The starting design is a nanobody against a cyanobacterial toxin of the RelE/StbE family of mRNA interferases.

Target: MSYEIGFKPSALKEIRKLDEFTRQGIISEIELLADNPRPDGCKKLKGESNLYRIRVLGNYRVVYEIQDRKLIVTVVKVGHRRDVYR

Starting design: DVQLVESGGGLVQPGGSLRLSCAYSGSISNIRSMDWYRQAPGKERELVAGIGKSTTNYADSTNYADSVKGRFTISRDSAKNTVYLQMNSLKPEDTAVYYCNANVDTADGEYDYWGQGTQVTVSS

Co-folded model of the target and the binder:
């Protein structure tokens, strides 16, 4: 069962700021969430409903929401780990 | 608990080289990435270089601040539980206290451990 991948406008803006290598690596990892929205090593964020995080390229994070009933993954934030949990 | 001990700082002339080491110990199986940060007087602590794994990829990836790309290299020797920062072509602007950081997964998210720092001074 495949999920549709959506992005908040602010997450797209964050992705656009990244250099090409980082952006390609992050997009590649996000696409894998369509087939498995809860890969091994993902973390559910405490205090937030259905928000999850994966690590990309060591120091980058992708924060996303899963709506299982609708089969939708929405990318909420993308950035370096220093910035992403604000 | 993770313990981090930096070494290798010192005084060096512009154009010179230093290698920083960060030995890590304790509950190291949860370490997902390790970073070097630096803080110059009057400035905020900034990321210099990092090494770590993606959630879906087992190989280490490296990243660098633009100001050090091509001059600094981060590496890890897992047999020695040590992360290195090789610093070449040093400039006075590289003068700072350098801190080792280990980022671990926890039940609630992630947590950072920090070393005490090692001074690097580049003076003409």
């Amino acid at each position: 069962m495949s999920y549709e991948i959506g992005f908040k406008p602010s997450a797209l803006k964050e992705i656009r700021k990244l250099d090409e290598f980082t952006r390609q690596g992050i997009i590649s990892e996000i696409e894998l969430l369509a087939d498995n929205p809860r890969p091994d090593g993902c973390k559910k964020l405490k205090g937030e409903s259905n928000l999850y995080r994966i690590r990309v390229l060591g120091n980058y994070r992708v924060v996303y929401e899963i709506q299982d009933r609708k089969l939708i993954v929405t990318v909420v934030k993308v950035g370096h780990r220093r910035d992403v949990y604000r | 608990d993770v313990q981090l001990v930096e070494s290798g700082g010192g005084l060096v002339q512009p154009g010179g080289s230093l290698r920083l080491s960060c030995a890590y110990s304790g509950s190291i199986s949860n370490i997902r990435s390790m970073d070097w940060y630096r803080q110059a007087p009057g400035k905020e602590r900034e990321l210099v270089a990092g090494i770590g794994k993606s959630t879906t990829n087992y190989a280490d990836s490296t990243n660098y601040a633009d100001s050090v790309k091509g001059r600094f290299t981060i590496s890890r020797d897992s047999a020695k539980n040590t992360v290195y920062l090789q610093m070449n072509s040093l400039k006075p602007e590289d003068t700072a206290v350098y801190y080792c950081n280990a980022n671990v997964d926890t039940a609630d998210g992630e947590y950072d451990y920090w070393g005490q720092g090692t001074q690097v001074t580049v003076s003409s």

The nanobody's CDR2 lies along the target's Pro39 to Gly41 loop and the strand around Arg55, while an acidic CDR3 faces a cluster of lysines and arginines. CDR1 and the framework add further contacts. Numbering is sequential along each chain, without an antibody scheme. All structures and mutation effects here are inferred from computer predictions, not measured. Each design alters the template, the best binder so far.

We begin in CDR2 with threonine 55 to lysine. The threonine packs against the target's Pro39, Gly41 and Ile54 and hydrogen-bonds to the backbone of its Arg55. Provided this lysine is present, the binder's predicted hold loosens greatly. No reliable pose emerges, probably because a long, charged side chain cannot fit this snug site.

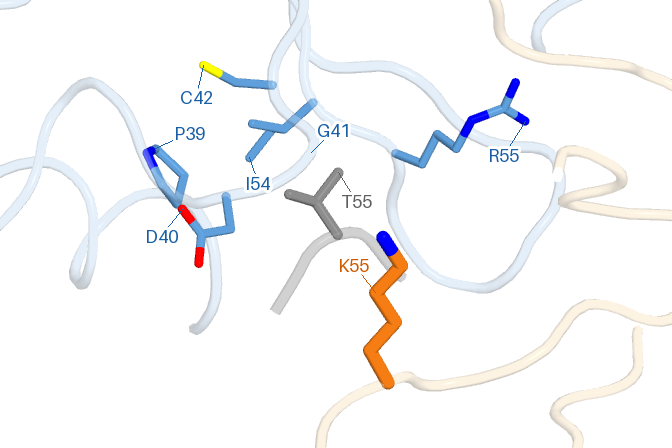
Threonine 55 to lysine, overlaid on the earlier pose near the target's Pro39, Gly41, Ile54 and Arg55, with the old side chain gray, the new one orange and target residues blue. Dashes in these pictures mark polar contacts in a single prediction; the discussion ignores those that don't recur across predictions.

Next door comes threonine 56 to proline. This threonine hydrogen-bonds to the target's Glu29 and rests on its Pro39. With proline in place, predicted binding is sharply reduced. The pose is again uncertain, but proline has neither a hydroxyl nor a backbone NH to offer Glu29, and may distort the loop.

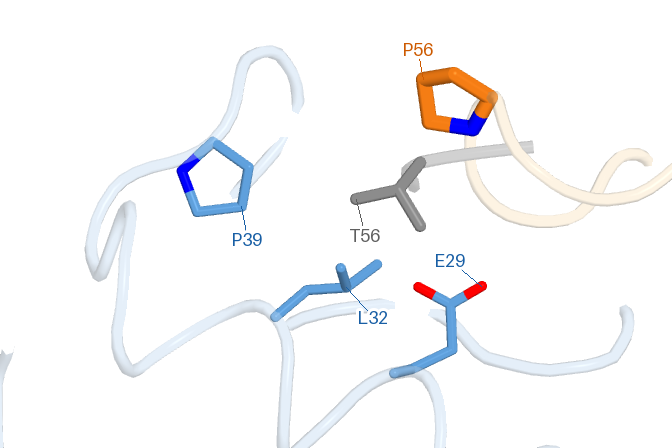
Threonine 56 to proline, overlaid on the earlier pose near the target's Glu29, Leu32 and Pro39.

Asparagine 57 to threonine changes a CDR2 residue that only grazes the target's Glu29. The predicted interface is better than the template's, and Thr57 is carried forward. It packs against Glu29, while the binder's Ser54 gains a hydrogen bond to that glutamate and Thr55 reaches the target's Cys42. Some packing is lost elsewhere, but the branched side chain seems to seat the loop better.

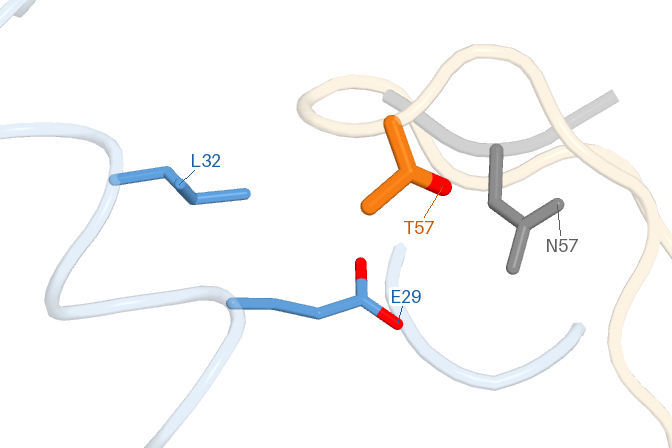
Asparagine 57 to threonine, beside the target's Glu29 and Leu32.

Tyrosine 58 to phenylalanine removes the hydroxyl from a CDR2 residue that packs on the target's Asp40 and hydrogen-bonds to its backbone. When it is introduced, the modelled complex is about as tight as before, and the template stays. The ring now barely reaches Asp40, so the tyrosine's contacts apparently contribute little.

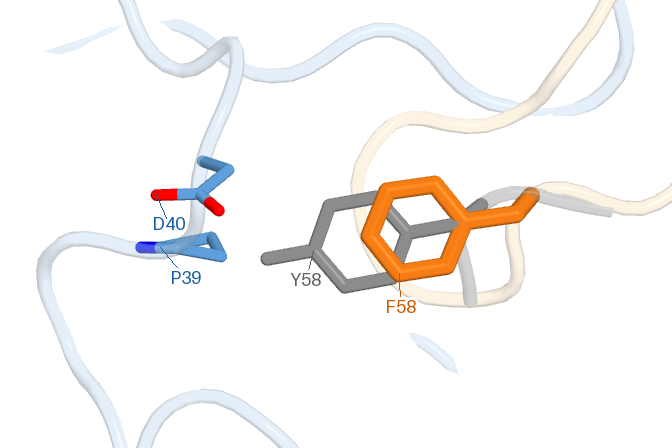
Tyrosine 58 to phenylalanine, beside the target's Pro39 and Asp40.

In CDR3, threonine 106 to valine alters a residue whose backbone hydrogen-bonds to the target's Lys43. With valine present, the predicted grip holds about steady, and the template is unchanged. The bond survives, as expected for a contact that needs no side-chain hydroxyl.

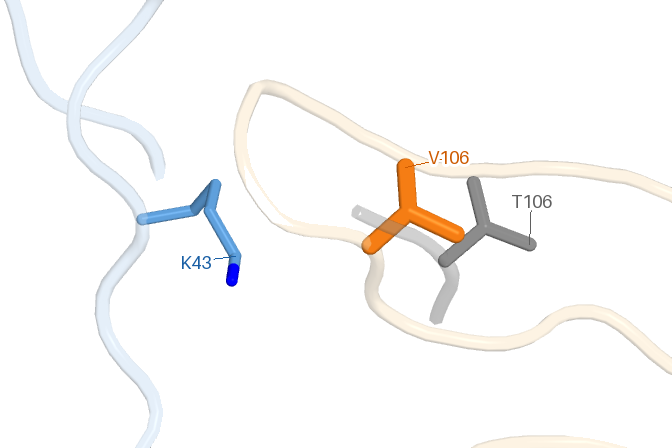
Threonine 106 to valine, beside the target's Lys43.

Aspartate 105 to glutamate lengthens a CDR3 side chain that forms salt bridges with the target's Arg53 and Arg55. With this mutation applied, binding is presumably reduced. Glutamate keeps both bridges and adds one to the target's Lys43, but the binder's Asp108 loses its bridge to Lys46. The extra length may displace the loop, so an added salt bridge is no guarantee of improvement.

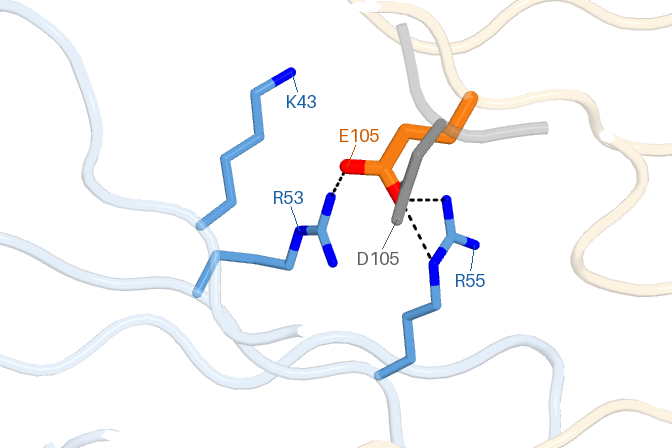
Aspartate 105 to glutamate, among the target's Lys43, Arg53 and Arg55.

Glycine 50 to phenylalanine places a ring where CDR2 only brushes the target's Asn59. The interface is likely far worse than the template's. No dependable pose is found, and there may simply be no room for the ring.

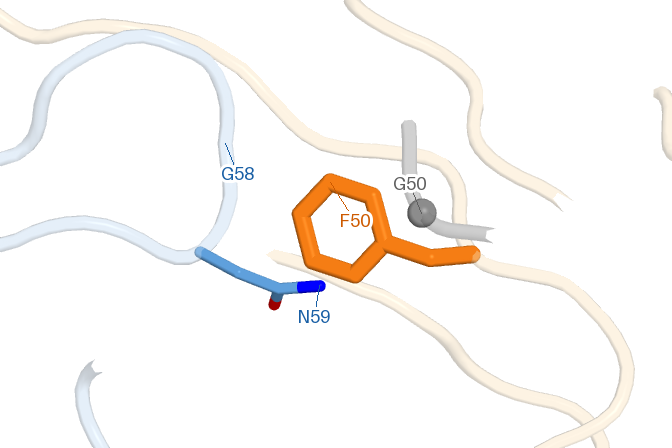
Glycine 50 to phenylalanine, near the target's Gly58 and Asn59.

Consider serine 54 to valine, in CDR2. The serine hydrogen-bonds to the target's Glu29 and to the backbone of its Leu57. Once valine is introduced, the predicted complex is weaker. Valine packs on Glu29 but makes neither bond, suggesting that nonpolar contact cannot replace the hydroxyl.

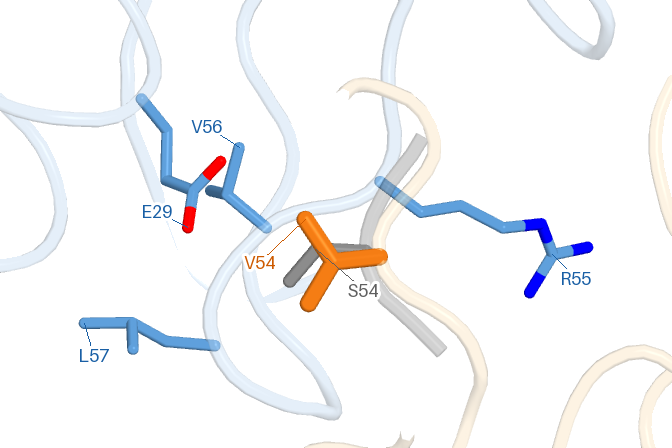
Serine 54 to valine, near the target's Glu29, Val56 and Leu57.

Tyrosine 58 to lysine returns to the ring lying against the target's Asp40. Provided lysine is present, the hold is predicted to tighten, and this design becomes the template. Lysine gives up the packing but keeps the hydrogen bond to the Asp40 backbone. Since phenylalanine loses that bond at no clear cost, the gain may come from positive charge near the aspartate, although no salt bridge is seen.

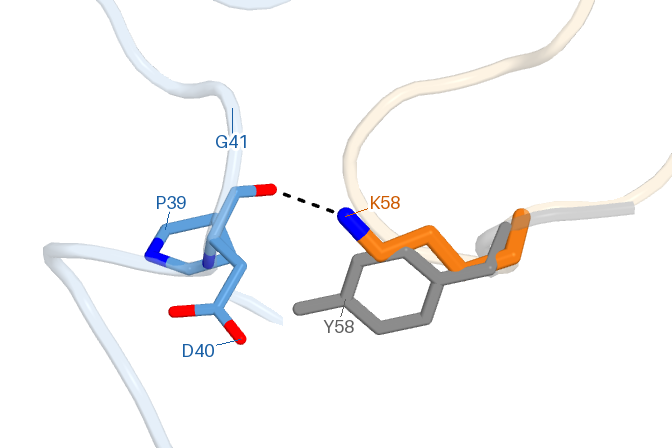
Tyrosine 58 to lysine, beside the target's Pro39, Asp40 and Gly41.

In CDR1, aspartate 35 to phenylalanine replaces a residue that hydrogen-bonds to the target's Asn59 and pairs with its Arg81. With the ring there, predicted binding is reduced. Phenylalanine packs against both residues, but this apparently cannot repay the lost polar interactions.

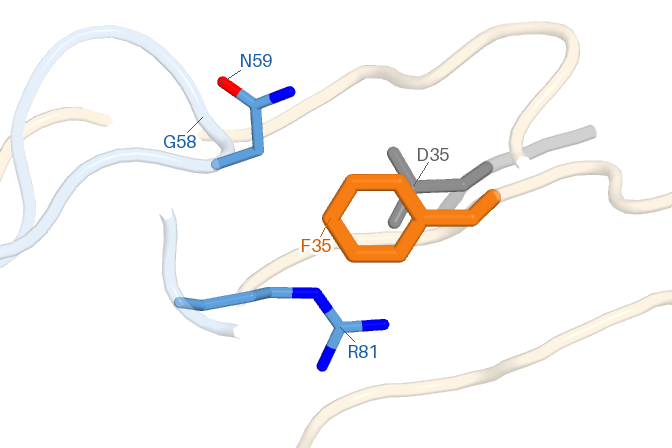
Aspartate 35 to phenylalanine, near the target's Asn59 and Arg81.

Arginine 32 to lysine keeps the charge of a CDR1 residue that packs on the target's Arg55. The computed interface is worse than the template's. Lysine still packs there, but CDR2 contacts rearrange: despite some gains, Ser54 loses its hydrogen bond to the target's Glu29 and Thr55 leaves its Cys42. The cost may therefore be indirect.

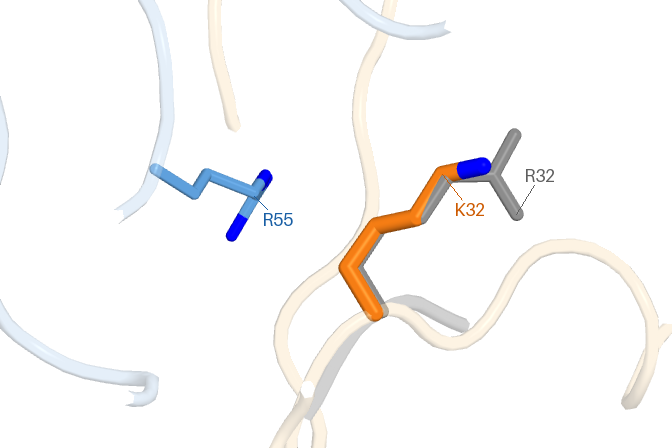
Arginine 32 to lysine, beside the target's Arg55.

Aspartate 35 to threonine puts a small polar residue in place of the acid that contacts the target's Asn59 and Arg81. When it is introduced, the modelled complex is weaker. Threonine hardly reaches Asn59 and has no salt bridge. Two very different neutral replacements thus point to a need for negative charge.

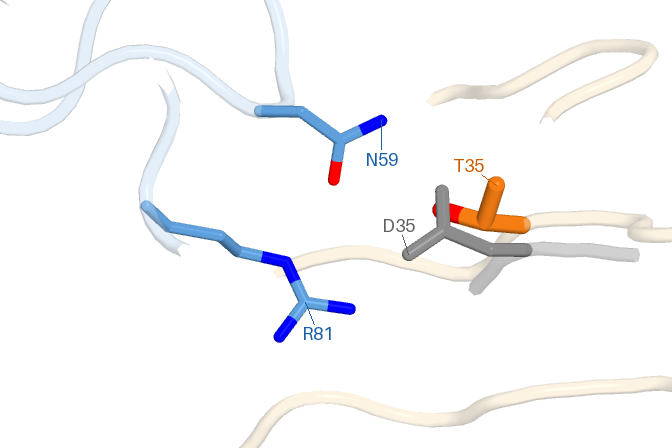
Aspartate 35 to threonine, near the target's Asn59 and Arg81.

Serine 54 to glutamine offers a longer polar side chain where serine bonds to the target's Glu29 and Leu57. With glutamine present, the predicted hold loosens greatly. The bond to the Leu57 backbone remains, and glutamine packs on the target's Glu29 and Val56, but the Glu29 hydrogen bond goes, as does the binder's Thr57 packing. Taken with valine, this suggests the site needs a residue both small and able to bond to Glu29.

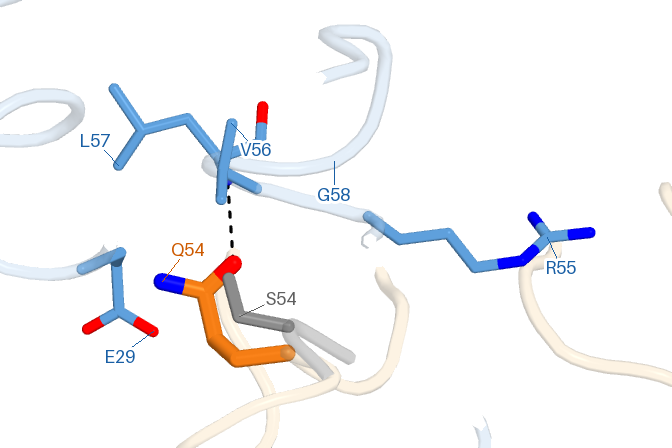
Serine 54 to glutamine, near the target's Glu29, Val56 and Leu57.

Glutamate 110 to aspartate shortens a CDR3 residue that bridges the target's Arg53 and Arg61 and both packs on and hydrogen-bonds to its Tyr85. With this mutation applied, predicted binding drops steeply. No trustworthy pose remains; plausibly, the shorter acid cannot reach all three partners.

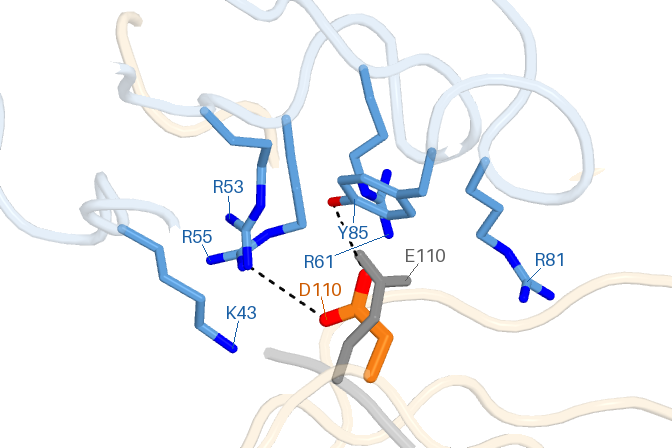
Glutamate 110 to aspartate, near the target's Arg53, Arg61 and Tyr85.

Lysine 58 to leucine replaces the CDR2 residue bonded to the backbone of the target's Asp40. The interface is likely worse than the template's. Leucine makes no lasting target contact, consistent with lysine's charge being useful here.

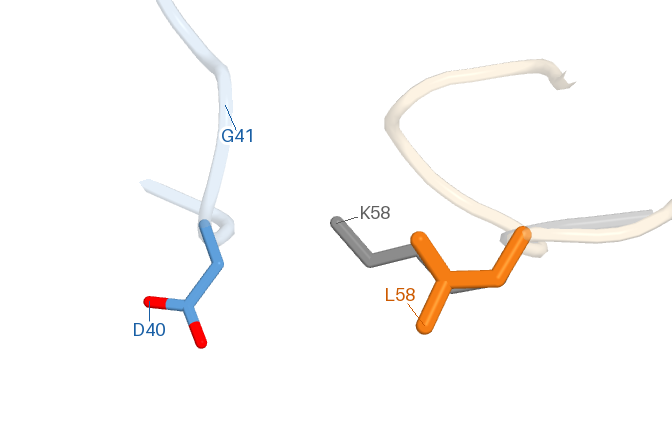
Lysine 58 to leucine, near the target's Asp40 and Gly41.

Lysine 53 to arginine changes a CDR2 residue that scarcely touches the target's Arg55. When it is introduced, the predicted complex is tighter, and the template takes it on. The arginine is just as peripheral, and the binder's Asp35 even loses its hydrogen bond to the target's Asn59, so the contacts do not explain the gain.

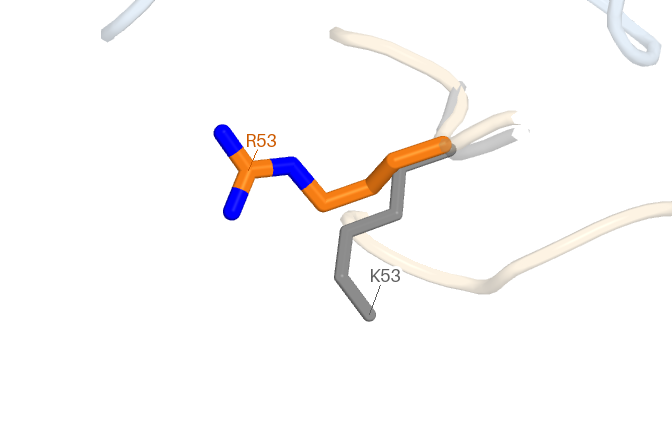
Lysine 53 to arginine, with no target residue close enough to be drawn.

Threonine 57 to proline alters the CDR2 residue packed against the target's Glu29. Provided proline is present, the hold is expected to loosen greatly. Proline only grazes Glu29, as asparagine did, and despite new contacts elsewhere, the binder's Ser54 loses its Glu29 bond and Thr56 leaves the target's Leu32. The rigid ring probably reshapes the loop.

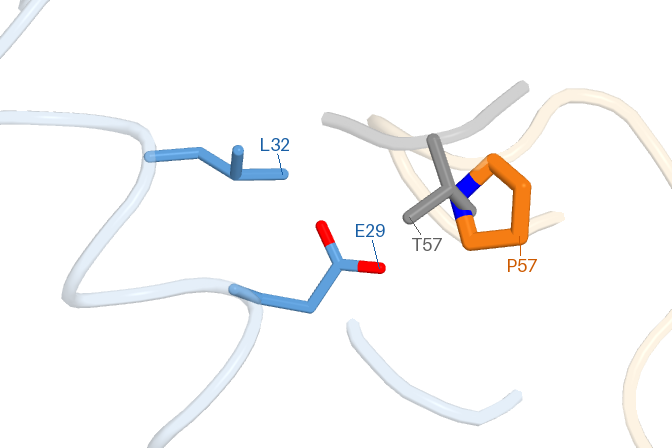
Threonine 57 to proline, near the target's Glu29 and Leu32.

The best design overall carries asparagine 57 to threonine, tyrosine 58 to lysine and lysine 53 to arginine. Its interface is confidently modelled, and its predicted binding is far better than the starting design's.

Final design: DVQLVESGGGLVQPGGSLRLSCAYSGSISNIRSMDWYRQAPGKERELVAGIGRSTTTKADSTNYADSVKGRFTISRDSAKNTVYLQMNSLKPEDTAVYYCNANVDTADGEYDYWGQGTQVTVSS

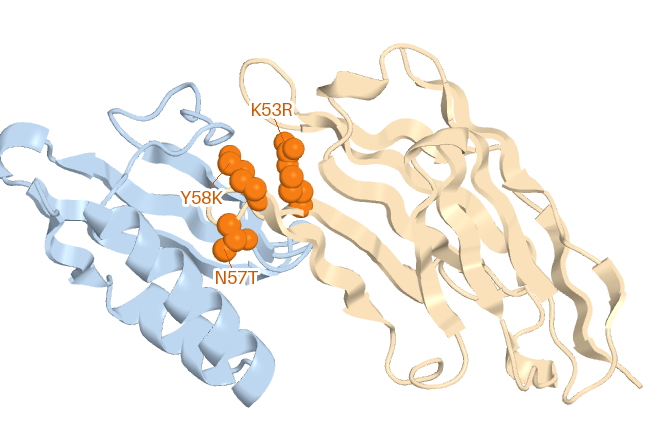
The final complex, with the target pale blue, the binder pale orange and the side chains that differ from the start as orange spheres.

For this target, the predictions favor a close-fitting CDR2 with small hydroxyl-bearing residues. The binder's Thr55 lies against the target's strand and neighboring loop, while Ser54, Thr56 and Thr57 gather around the target's Glu29. Lysine is favored at binder position 58, near the target's Asp40, and arginine over lysine at 32 and 53, for less clear reasons.

The target's basic face favors acids of particular lengths: the binder's Asp105 for the target's Arg53 and Arg55, and Glu110 for its Arg53, Arg61 and Tyr85. Binder Asp35 supplies the charge opposite the target's Arg81, whereas position 106 contributes through its backbone and tolerates valine. The predictions argue against bulk at binder positions 50, 54 and 55, proline at 56 or 57, neutral residues at 35, and exchanging aspartate and glutamate at 105 or 110.